# Designing a Two-Helix Binder for a Gnk2-like Domain

The target was a Gnk2-like domain-containing protein from the Heliantheae alliance, and the shown sequence may be one domain of it. The family takes its name from ginkbilobin-2, an antifungal protein of ginkgo seeds. All the structures and binding outcomes below were computed; none was measured.

Target sequence: MVRYADNPNFGNIAEWGWFTPSATHAPTPANAGELEKALNDLSNQLKEKAKGVNNNRYGTGSINYGPGSKTLYAAMQCTRGMAIEECVKCLSDATNEIHKCCSKLRKTGGIVLSNKCSYWYEHFKFFP

Starting binder: NKEIKEIKKKIKELEKELEKLEKLMRVVRDSADDDEDSRQYRILERYYRRAREELEEAKAKLQ

This is the structural model for those sequences.
């Protein structure tokens, strides 16, 4: 007999790869909520860039946040040739995943990735 | 002696990080076929190089 039940929000990310370094040169973010909000705001900005014809499913950007006006840098990427709607959905899911591995734990940087898309952030500029 | 314990703990953590990065890099490389896969690999490679540098620095403190 097989049972189906909705899986509530477990922190298992087996379908997503992720990495966050334990050793960093940047100060630990003091407020996880401010970091999470900044990543949500960046996610919205980067999704719009990834939808643009000139960006080829790729977006980079930065945002100032929190006390002291810290700068957060991020990039989002979808697989080439992916439909725009699928890309936006994947990037929305990646935003949820990067909170689980990284921003909720006040990590200064990290990446989540699947076979469809990725979301990467740091407190230093890593793109041209 | 507490300092030596902390350094050895950091070494073990870095070795685990390198192992995780090697597995992720292998998966990405085996699936890679264009520029977007290359970007993910370069991100992981950057993390790998940094972790290796930190490991070498930590090992040097034990000598």
């Amino acid at each position: 007999m097989v049972r189906y039940a909705d899986n509530p929000n477990f922190g298992n990310i087996a379908e997503w790869g992720w990495f966050t370094p334990s050793a960093t040169h940047a100060p630990t973010p003091a407020n996880a909520g401010e970091l999470e909000k900044a990543l949500n705001d960046l996610s919205n900005q980067l999704k719009e860039k990834a939808k643009g014809v000139n960006n080829n499913r790729y977006g980079t950007g930065s945002i100032n946040y929190g006390p002291g006006s810290k700068t957060l840098y991020a990039a989002m990427q979808c697989t080439r040739g992916m439909a725009i709607e699928e890309c936006v959905k994947c990037l929305s899911d990646a935003t949820n995943e990067i909170h689980k591995c990284c921003s909720k734990l006040r990590k200064t940087g990290g990446i989540v990735l699947s076979n469809k898309c990725s979301y990467w952030y740091e407190h230093f500029k890593f793109f041209p | 002696n507490k300092e030596i314990k902390e350094i050895k703990k950091k070494i073990k953590e870095l070795e685990k990080e390198l192992e995780k990065l090697e597995k992720l890099m292998r998966v990405v490389r085996d699936s890679a076929d264009d520029d977007e896969d290359s970007r993910q690999y370069r991100i992981l490679e950057r993390y790998y190089r940094r972790a290796r540098e930190e490991l070498e620095e930590a090992k040097a403190k034990l000598q």

The site posed a mixed chemical problem. Much of it was aromatic: W18, F19, Y58, W120, F124, F126 and F127 of the target offered broad, greasy surfaces. Between them sat polar groups, including S22, H25, Q77 and the acidic E122, along with exposed backbone. A binder had to cover the rings without stranding the polar groups.

The starting binder was a minibinder of two helices joined by a loop. Each mutant below was built on the best design so far, called the reference. Before reading each outcome, try to predict it from the contacts of the old residue.

## 1. L24→F / E36→D

L24, on the binder's first helix, lightly touched target residues G17, W18 and F19. E36, in the loop, lay against Q77, T79 and R80 and hydrogen-bonded to the backbone of R80. The mutations enlarged one side chain and shortened the other.

The L24→F / E36→D variant is likely to bind the target far less avidly than the reference, which stayed unchanged. No trustworthy placement was predicted, so there were no new contacts to read. The larger, rigid ring at 24 may have been hard to accommodate, but the pair did not separate the two mutations.

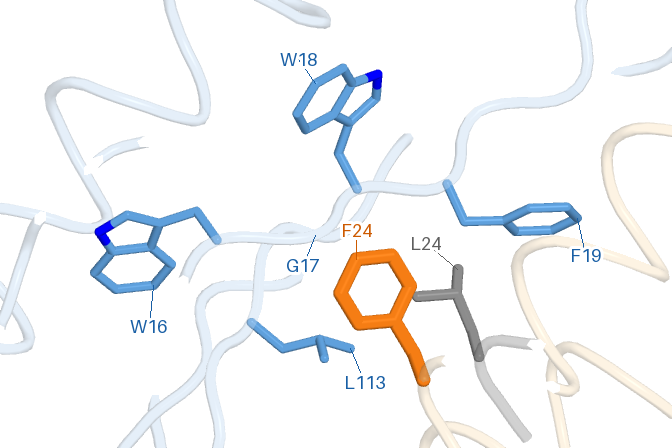
L24→F in close-up, old side chain gray and new one orange, with target residues W16, G17, W18, F19 and L113 in blue. These views use one predicted model apiece and draw its polar contacts as dashes; a bond that most other predictions lack is treated as absent in the text.

## 2. R50→M

R50, on the second helix, hydrogen-bonded to the target's H25 and rested against it. Methionine kept a long side chain but removed the charge.

The likely effect of R50→M is that binding gets weaker, so the reference stood. M50 made no lasting contact with the target. Elsewhere, the binder's R46 settled on F124, while E36 lost T79. The probable reason is polarity: methionine's side chain cannot replace arginine's hydrogen bond to H25.

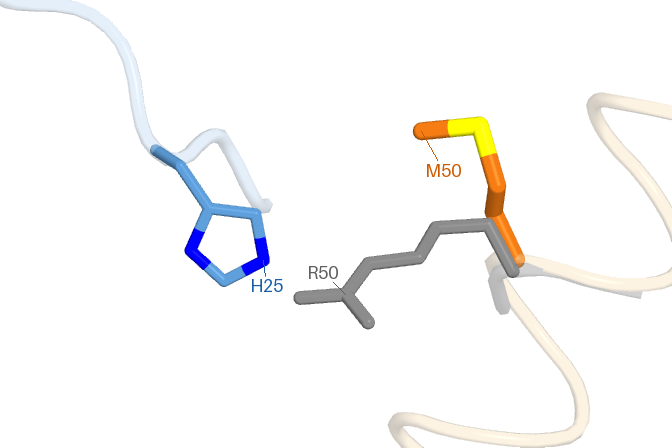
R50→M in close-up, with target residue H25.

## 3. E36→Y / Q40→R

This mutant returned to loop residue E36, with its contacts to Q77, T79 and R80, and also changed Q40. Q40, on the second helix, lay against the target's S118.

E36→Y / Q40→R appears strongly detrimental to predicted binding, and the reference was kept. Y36 held no lasting contact. R40 hydrogen-bonded to the backbone of S114, and the binder's R50 did the same to the backbone of A23 but no longer rested on H25. Y47 lost its hydrogen bond to the backbone of G110. A long, charged arginine may have been a poor exchange for neutral glutamine at 40, though the paired mutation leaves that open.

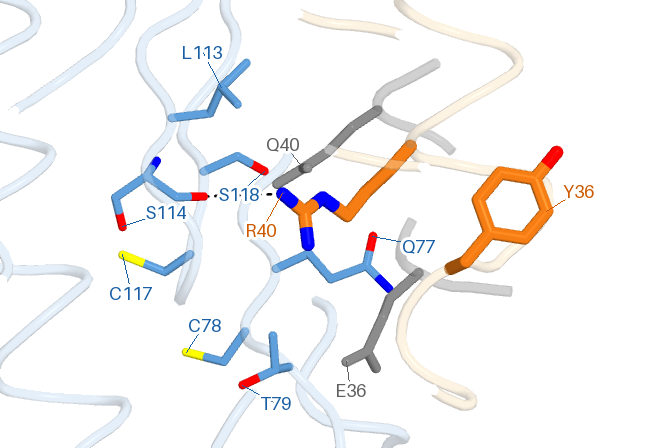
E36→Y and Q40→R in close-up, with target residues Q77, C78, T79, L113, S114, C117 and S118.

## 4. E17→Q / R50→V

E17, on the first helix, lay against F19 and hydrogen-bonded to S22, through both that residue's side chain and its backbone. R50 still held H25. Both mutations removed a charge.

E17→Q / R50→V — predicted call: worse. The reference did not change. The binder adopted a different pose, in which Q17 contacted W18 and hydrogen-bonded to its backbone, while V50 touched S22. Valine, short and nonpolar, could not supply R50's hydrogen bond to H25, which may have contributed. The separate effect of Q17 remained unknown.

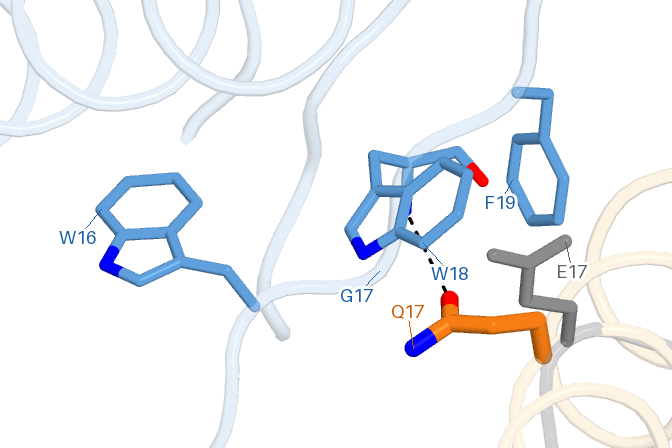
E17→Q in close-up, the old binder laid onto the new pose, with target residues W16, G17, W18 and F19.

## 5. E17→F / R39→F

Here E17, with its contacts to F19 and S22, was mutated together with R39, a second-helix residue lying against the target's Y58. Two charged side chains became aromatic rings.

The E17→F / R39→F variant is likely to bind the target far less avidly than the reference, which was retained. No reliable pose emerged, so contacts could not explain the result. One possible factor is that phenylalanine's side chain cannot form the hydrogen bonds E17 made to S22. The mutant did not show which ring did the harm.

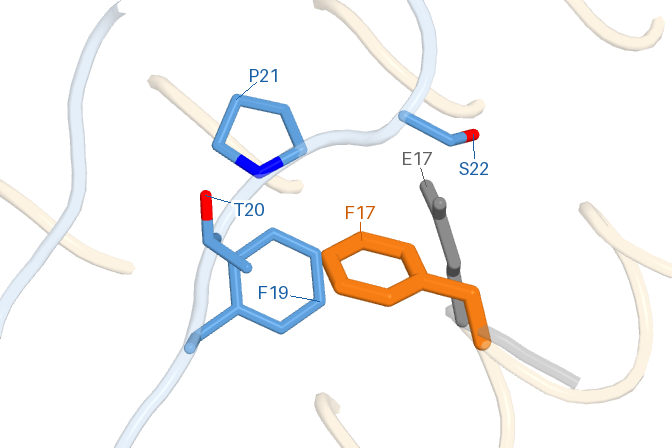
E17→F in close-up, the variant laid onto the earlier design's pose, with target residues F19, T20, P21 and S22.

## 6. D34→F / R46→F

D34, in the loop, lightly touched the target's R80. R46, on the second helix, made only slight contact with W120, F124 and F126. Both charged residues became phenylalanine.

The likely effect of D34→F / R46→F is that binding gets stronger. Both mutations were carried forward in a new reference. F46 lay against F124, whereas F34 made no lasting contact. R50 gained a salt bridge with the target's E122, but E36 lost its contacts with Q77, T79 and R80. Removing a charge from the aromatic patch near 46 may have helped; the pair did not reveal how much each mutation contributed.

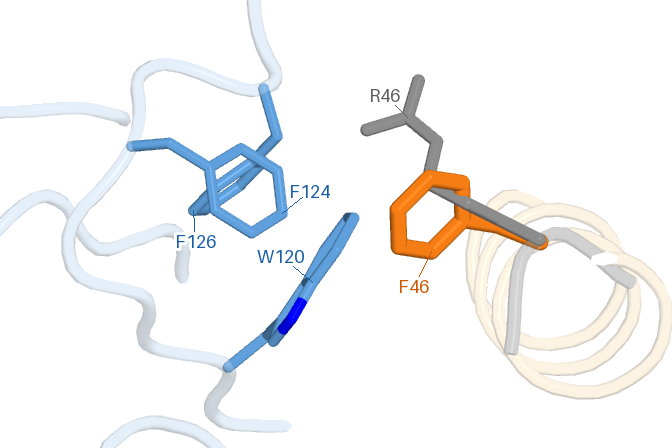
R46→F in close-up, with target residues W120, F124 and F126.

## 7. R39→L

In the new reference, R39 rested on Y58 and hydrogen-bonded to Q77. Leucine offered a smaller, nonpolar side chain.

R39→L appears strongly detrimental to predicted binding, so R39 was kept. Yet L39 touched A75, M76, Q77, S118 and W120, and its own backbone hydrogen-bonded to Q77. R42 gained a hydrogen bond to Y58, L44 reached L113, and F46 reached W120. The pose shifted, however: K20 lost its contact with W18 and its hydrogen bond to that residue's backbone, and Q40 left S118. Those losses may have mattered, but the contact list alone did not explain so large a drop.

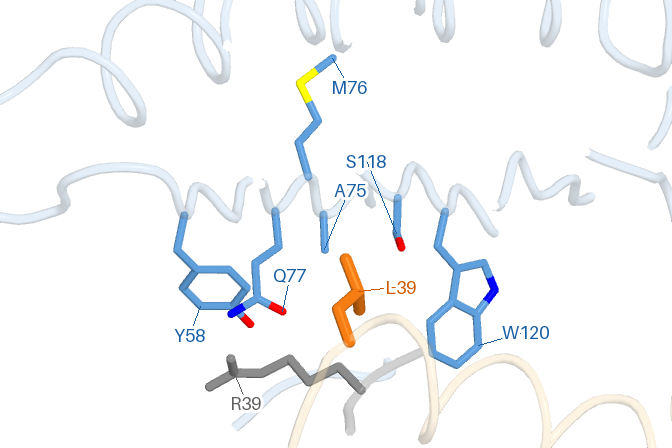
R39→L in close-up, with target residues Y58, A75, M76, Q77, S118 and W120.

## 8. K20→E / R50→Q

K20, on the first helix, lay against W18 and hydrogen-bonded to its backbone. R50 now formed the salt bridge with E122. One mutation reversed a charge and the other removed one.

K20→E / R50→Q — predicted call: worse. The reference remained in place. E20 made only slight contact with F19, and Q50 had no durable contact. Neutral glutamine could not form a salt bridge with E122, a plausible cause, although the charge reversal at 20 may also have contributed.

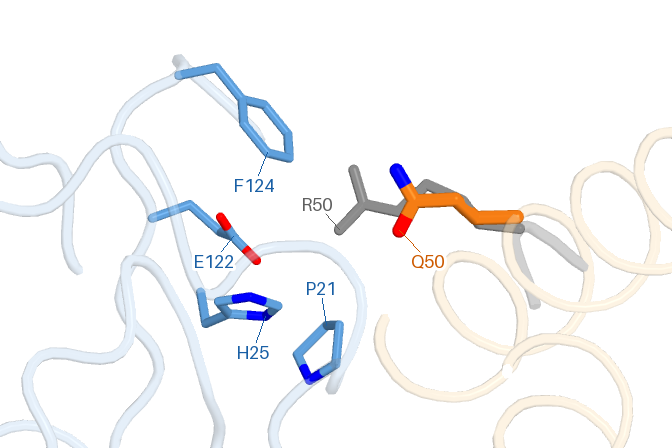
R50→Q in close-up, with target residues P21, H25, E122 and F124.

## 9. D37→T / R39→L

R39→L was tried again, now with a change at D37, a loop residue without lasting target contact. R39 still engaged Y58 and Q77.

The D37→T / R39→L variant is likely to bind the target less avidly than the reference, which stood. T37 also made no lasting contact. L39 touched Y58, A75, M76, Q77, S118 and W120, with its backbone again hydrogen-bonded to Q77. The pose shifted; I43 and L44 gained L113, and F46 gained W120. In exchange, E17 lost its hydrogen bond to the backbone of S22, K20 lost contact with W18, and Q40 left L113. Losing polar contact at S22 may have offset some of the added nonpolar contact.

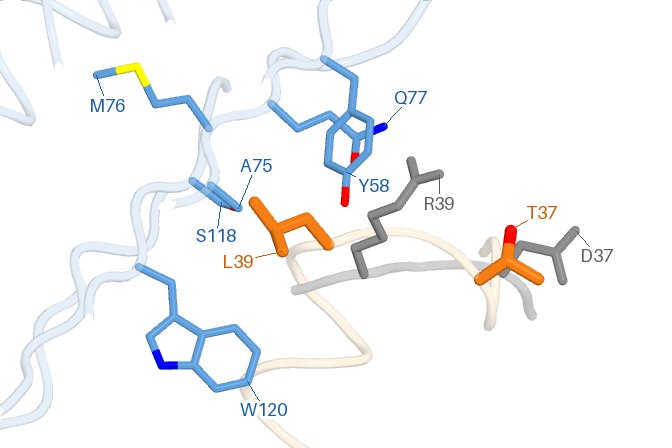
R39→L and D37→T in close-up, with target residues Y58, A75, M76, Q77, S118 and W120.

## 10. L24→Y / R50→K

L24 made light contact with G17, W18 and F19, while R50 held its salt bridge with E122. Tyrosine added a ring and a hydroxyl group at 24; lysine preserved the positive charge at 50.

The likely effect of L24→Y / R50→K is that binding gets much weaker. The reference was unchanged. Again no dependable pose was predicted, leaving no contacts to compare. As with phenylalanine at 24, the larger ring may have been difficult to fit, but lysine's effect could not be separated.

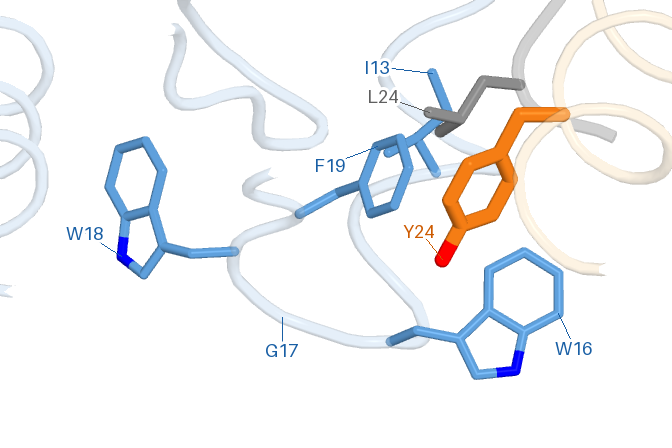
L24→Y in close-up, with target residues I13, W16, G17, W18 and F19.

## 11. F46→A

This mutant tested F46 alone. Its ring lay against the target's F124, and alanine removed nearly all of that reach.

F46→A appears inconsequential for predicted binding, and the reference kept F46. A46 made no lasting contact, but Y47 gained a hydrogen bond to the backbone of G110 and R50 gained one to the backbone of A23. These polar contacts may have compensated for the lost ring. The contact between F46 and F124 was therefore not essential in this reference.

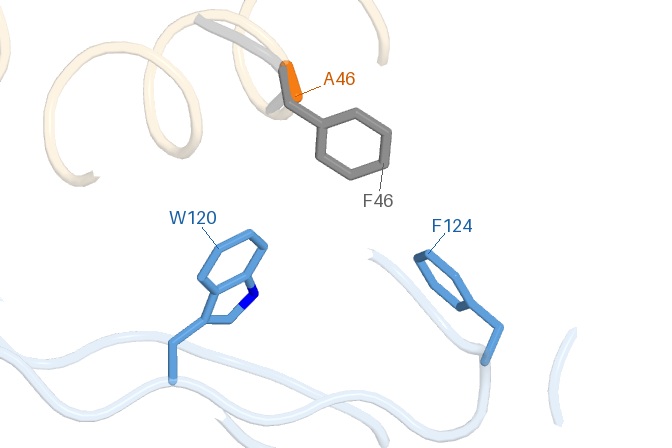
F46→A in close-up, with target residues W120 and F124.

## 12. D37→T / Q40→A

D37 had no lasting target contact. Q40 lay against L113 and S118 and hydrogen-bonded to the backbones of S114 and C117. Alanine removed its polar group.

D37→T / Q40→A — predicted call: no difference. The reference stayed as it was. T37 remained without lasting contact, and A40 only brushed I111 and S118. F34 gained N115, while R50 lost its salt bridge with E122. Small, uncharged alanine may simply have been tolerated at 40, although an opposing effect from T37 could not be excluded.

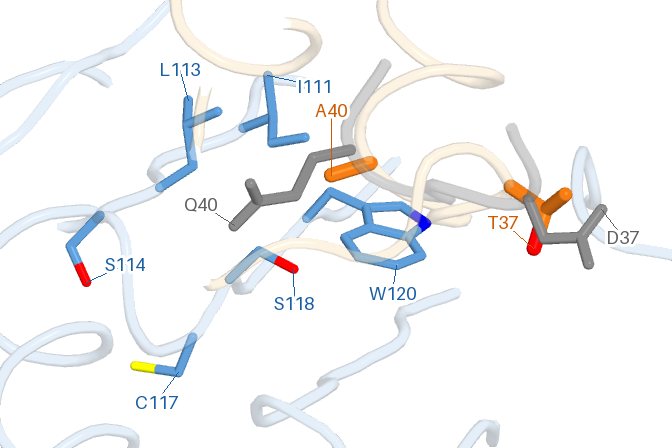
Q40→A and D37→T in close-up, with target residues I111, L113, S114, C117, S118 and W120.

## 13. Y47→R

Y47, on the second helix, touched F19, P21, I111 and W120 and hydrogen-bonded to W120 and E122. Arginine exchanged its aromatic ring for a flexible, positively charged chain.

The Y47→R variant is likely to bind the target far less avidly than the reference, so Y47 stayed. No credible placement was predicted. The likely reason is the loss of an aromatic ring that also carried a polar hydroxyl group; an opposite charge near E122 was apparently not enough to make up for it.

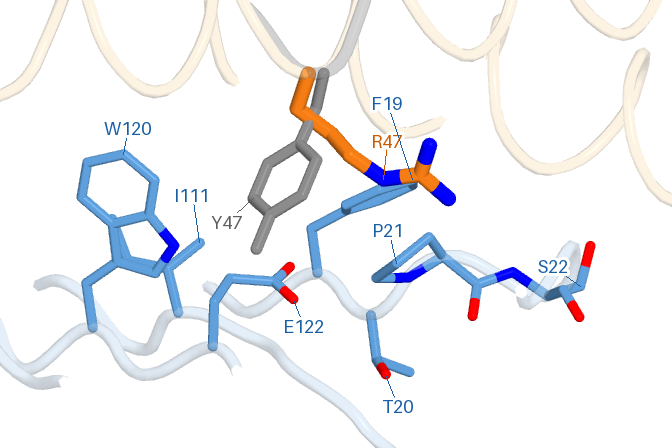
Y47→R in close-up, the variant laid onto the earlier design's pose, with target residues F19, T20, P21, S22, I111, W120 and E122.

## 14. R39→Y / E54→G

R39 rested on Y58 and hydrogen-bonded to Q77. E54, farther along the second helix, made slight contact with A23. The mutations introduced a ring at 39 and removed the side chain at 54.

The likely effect of R39→Y / E54→G is that binding gets weaker, and the reference remained. Y39 touched Y58 and Q77, and its backbone hydrogen-bonded to Q77. G54 had no lasting contact, and R50 lost its salt bridge with E122. Glycine tends to loosen helices, which may have contributed, but Y39 could also have been responsible.

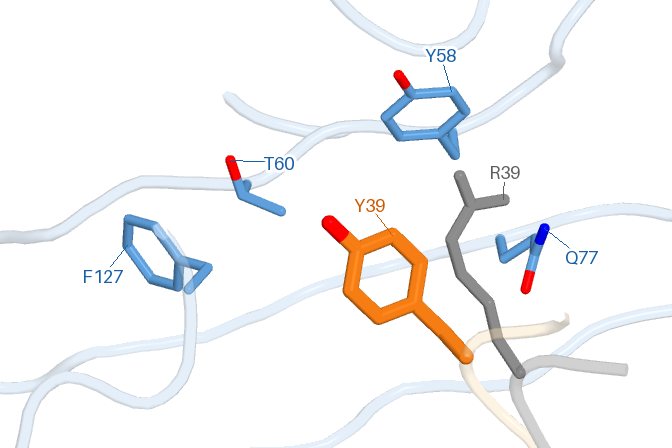
R39→Y in close-up, with target residues Y58, T60, Q77 and F127.

## 15. E13→L / E17→D

E13, on the first helix, only grazed S22. E17 lay against F19 and hydrogen-bonded to S22 and its backbone. One mutation replaced an acid with a nonpolar residue; the other shortened an acid while keeping its charge.

E13→L / E17→D appears beneficial to predicted binding. Both mutations entered the new reference. L13 rested against S22, while D17 kept the hydrogen bonds to S22, stayed on F19 and also lay against S22. K20 reached F19, and E54 gained contact and a hydrogen bond with H25. Aspartate's retained acidity may explain why the S22 interactions survived; the pair did not assign credit for the gain.

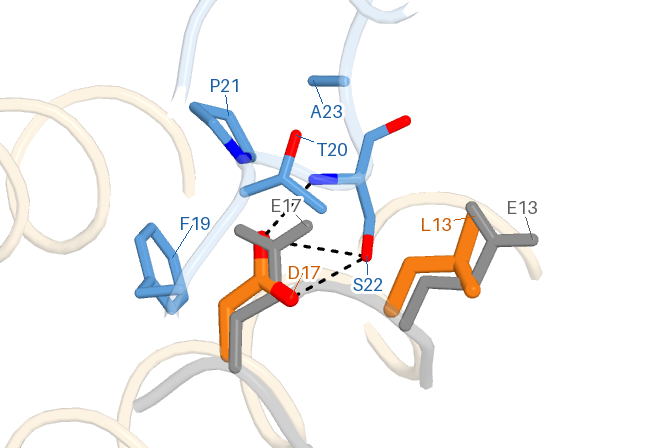
E17→D and E13→L in close-up, with target residues F19, T20, P21, S22 and A23.

## 16. R39→L

The same mutation was now tested beside L13 and D17. R39 still lay against Y58 and hydrogen-bonded to Q77.

R39→L — predicted call: better. L39 was carried forward. It touched A75, M76, Q77, S118 and F127, and its backbone hydrogen-bonded to Q77. D17 gained P21, while R42 and I43 gained F127; Q40 lost contact with S118. Additional nonpolar contact around F127 may have favored leucine here. Since the same mutation had looked unfavorable twice before, its value evidently depended on the rest of the binder.

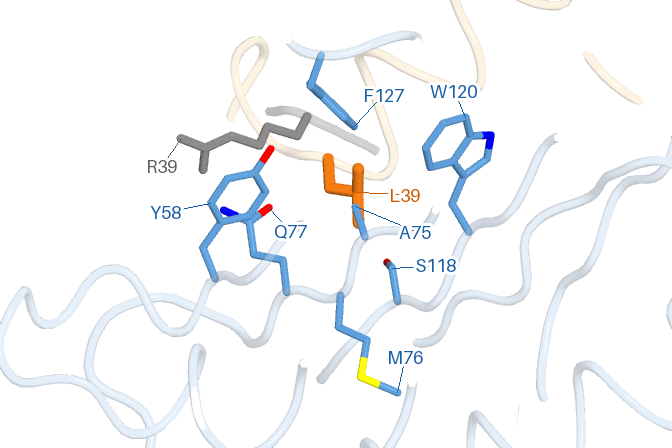
R39→L in close-up, with target residues Y58, A75, M76, Q77, S118, W120 and F127.

## The final design

The last reference was the overall best, predicted to bind far better than the starting design. It carried E13→L, E17→D, D34→F, R39→L and R46→F.

Final binder: NKEIKEIKKKIKLLEKDLEKLEKLMRVVRDSADFDEDSLQYRILEFYYRRAREELEEAKAKLQ

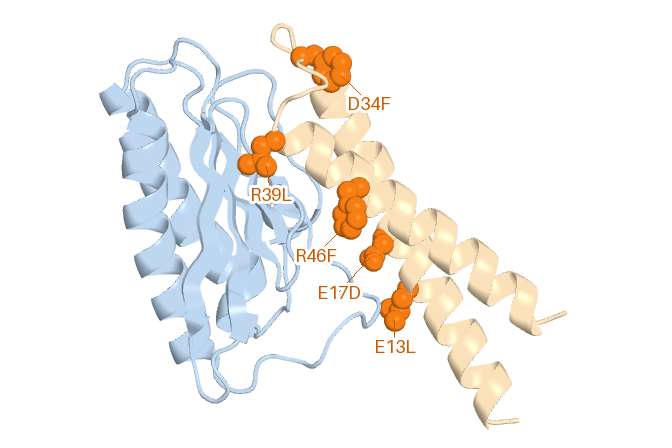
The whole final complex, target pale blue and binder pale orange, with the side chains that differ from the start shown as orange spheres.

## What this target wants from a binder

The predictions favor a first helix that combines nonpolar contact with a well-placed acid. In the final model, L21 met F19, while L24 and V27 met F10. Leucine is the safer choice at 24, since both mutants with a larger ring there fared much worse, though each carried a second mutation. At 17, aspartate kept the hydrogen bonds to S22; the glutamine and phenylalanine mutants looked worse, again in pairs. Leucine at 13 belonged to a favorable pair, so its own value is unproven.

On the second helix, Y47 has the clearest support. It joined an aromatic surface to hydrogen bonds with W120 and E122, and replacing it alone with arginine was predicted to be very costly. I43 added nonpolar contact with I111, W120, F126 and F127. Arginine is favored at 50: methionine alone weakened predicted binding, and the paired mutants with valine, glutamine or lysine also fared worse. In the final model, R50 and E54 both hydrogen-bonded to H25.

Position 39 calls for caution. Leucine was favored only alongside L13 and D17, so it should be judged in context. Position 46 accepted phenylalanine or alanine about equally, and position 40 may tolerate alanine, but the mutant with arginine at 40 and tyrosine at 36 did much worse. The predictions therefore favor keeping Y47 and R50, avoiding large rings at 24, and preserving an acid at 17. They also advise against counting contacts alone: L39 touched many target residues even in mutants predicted to bind worse.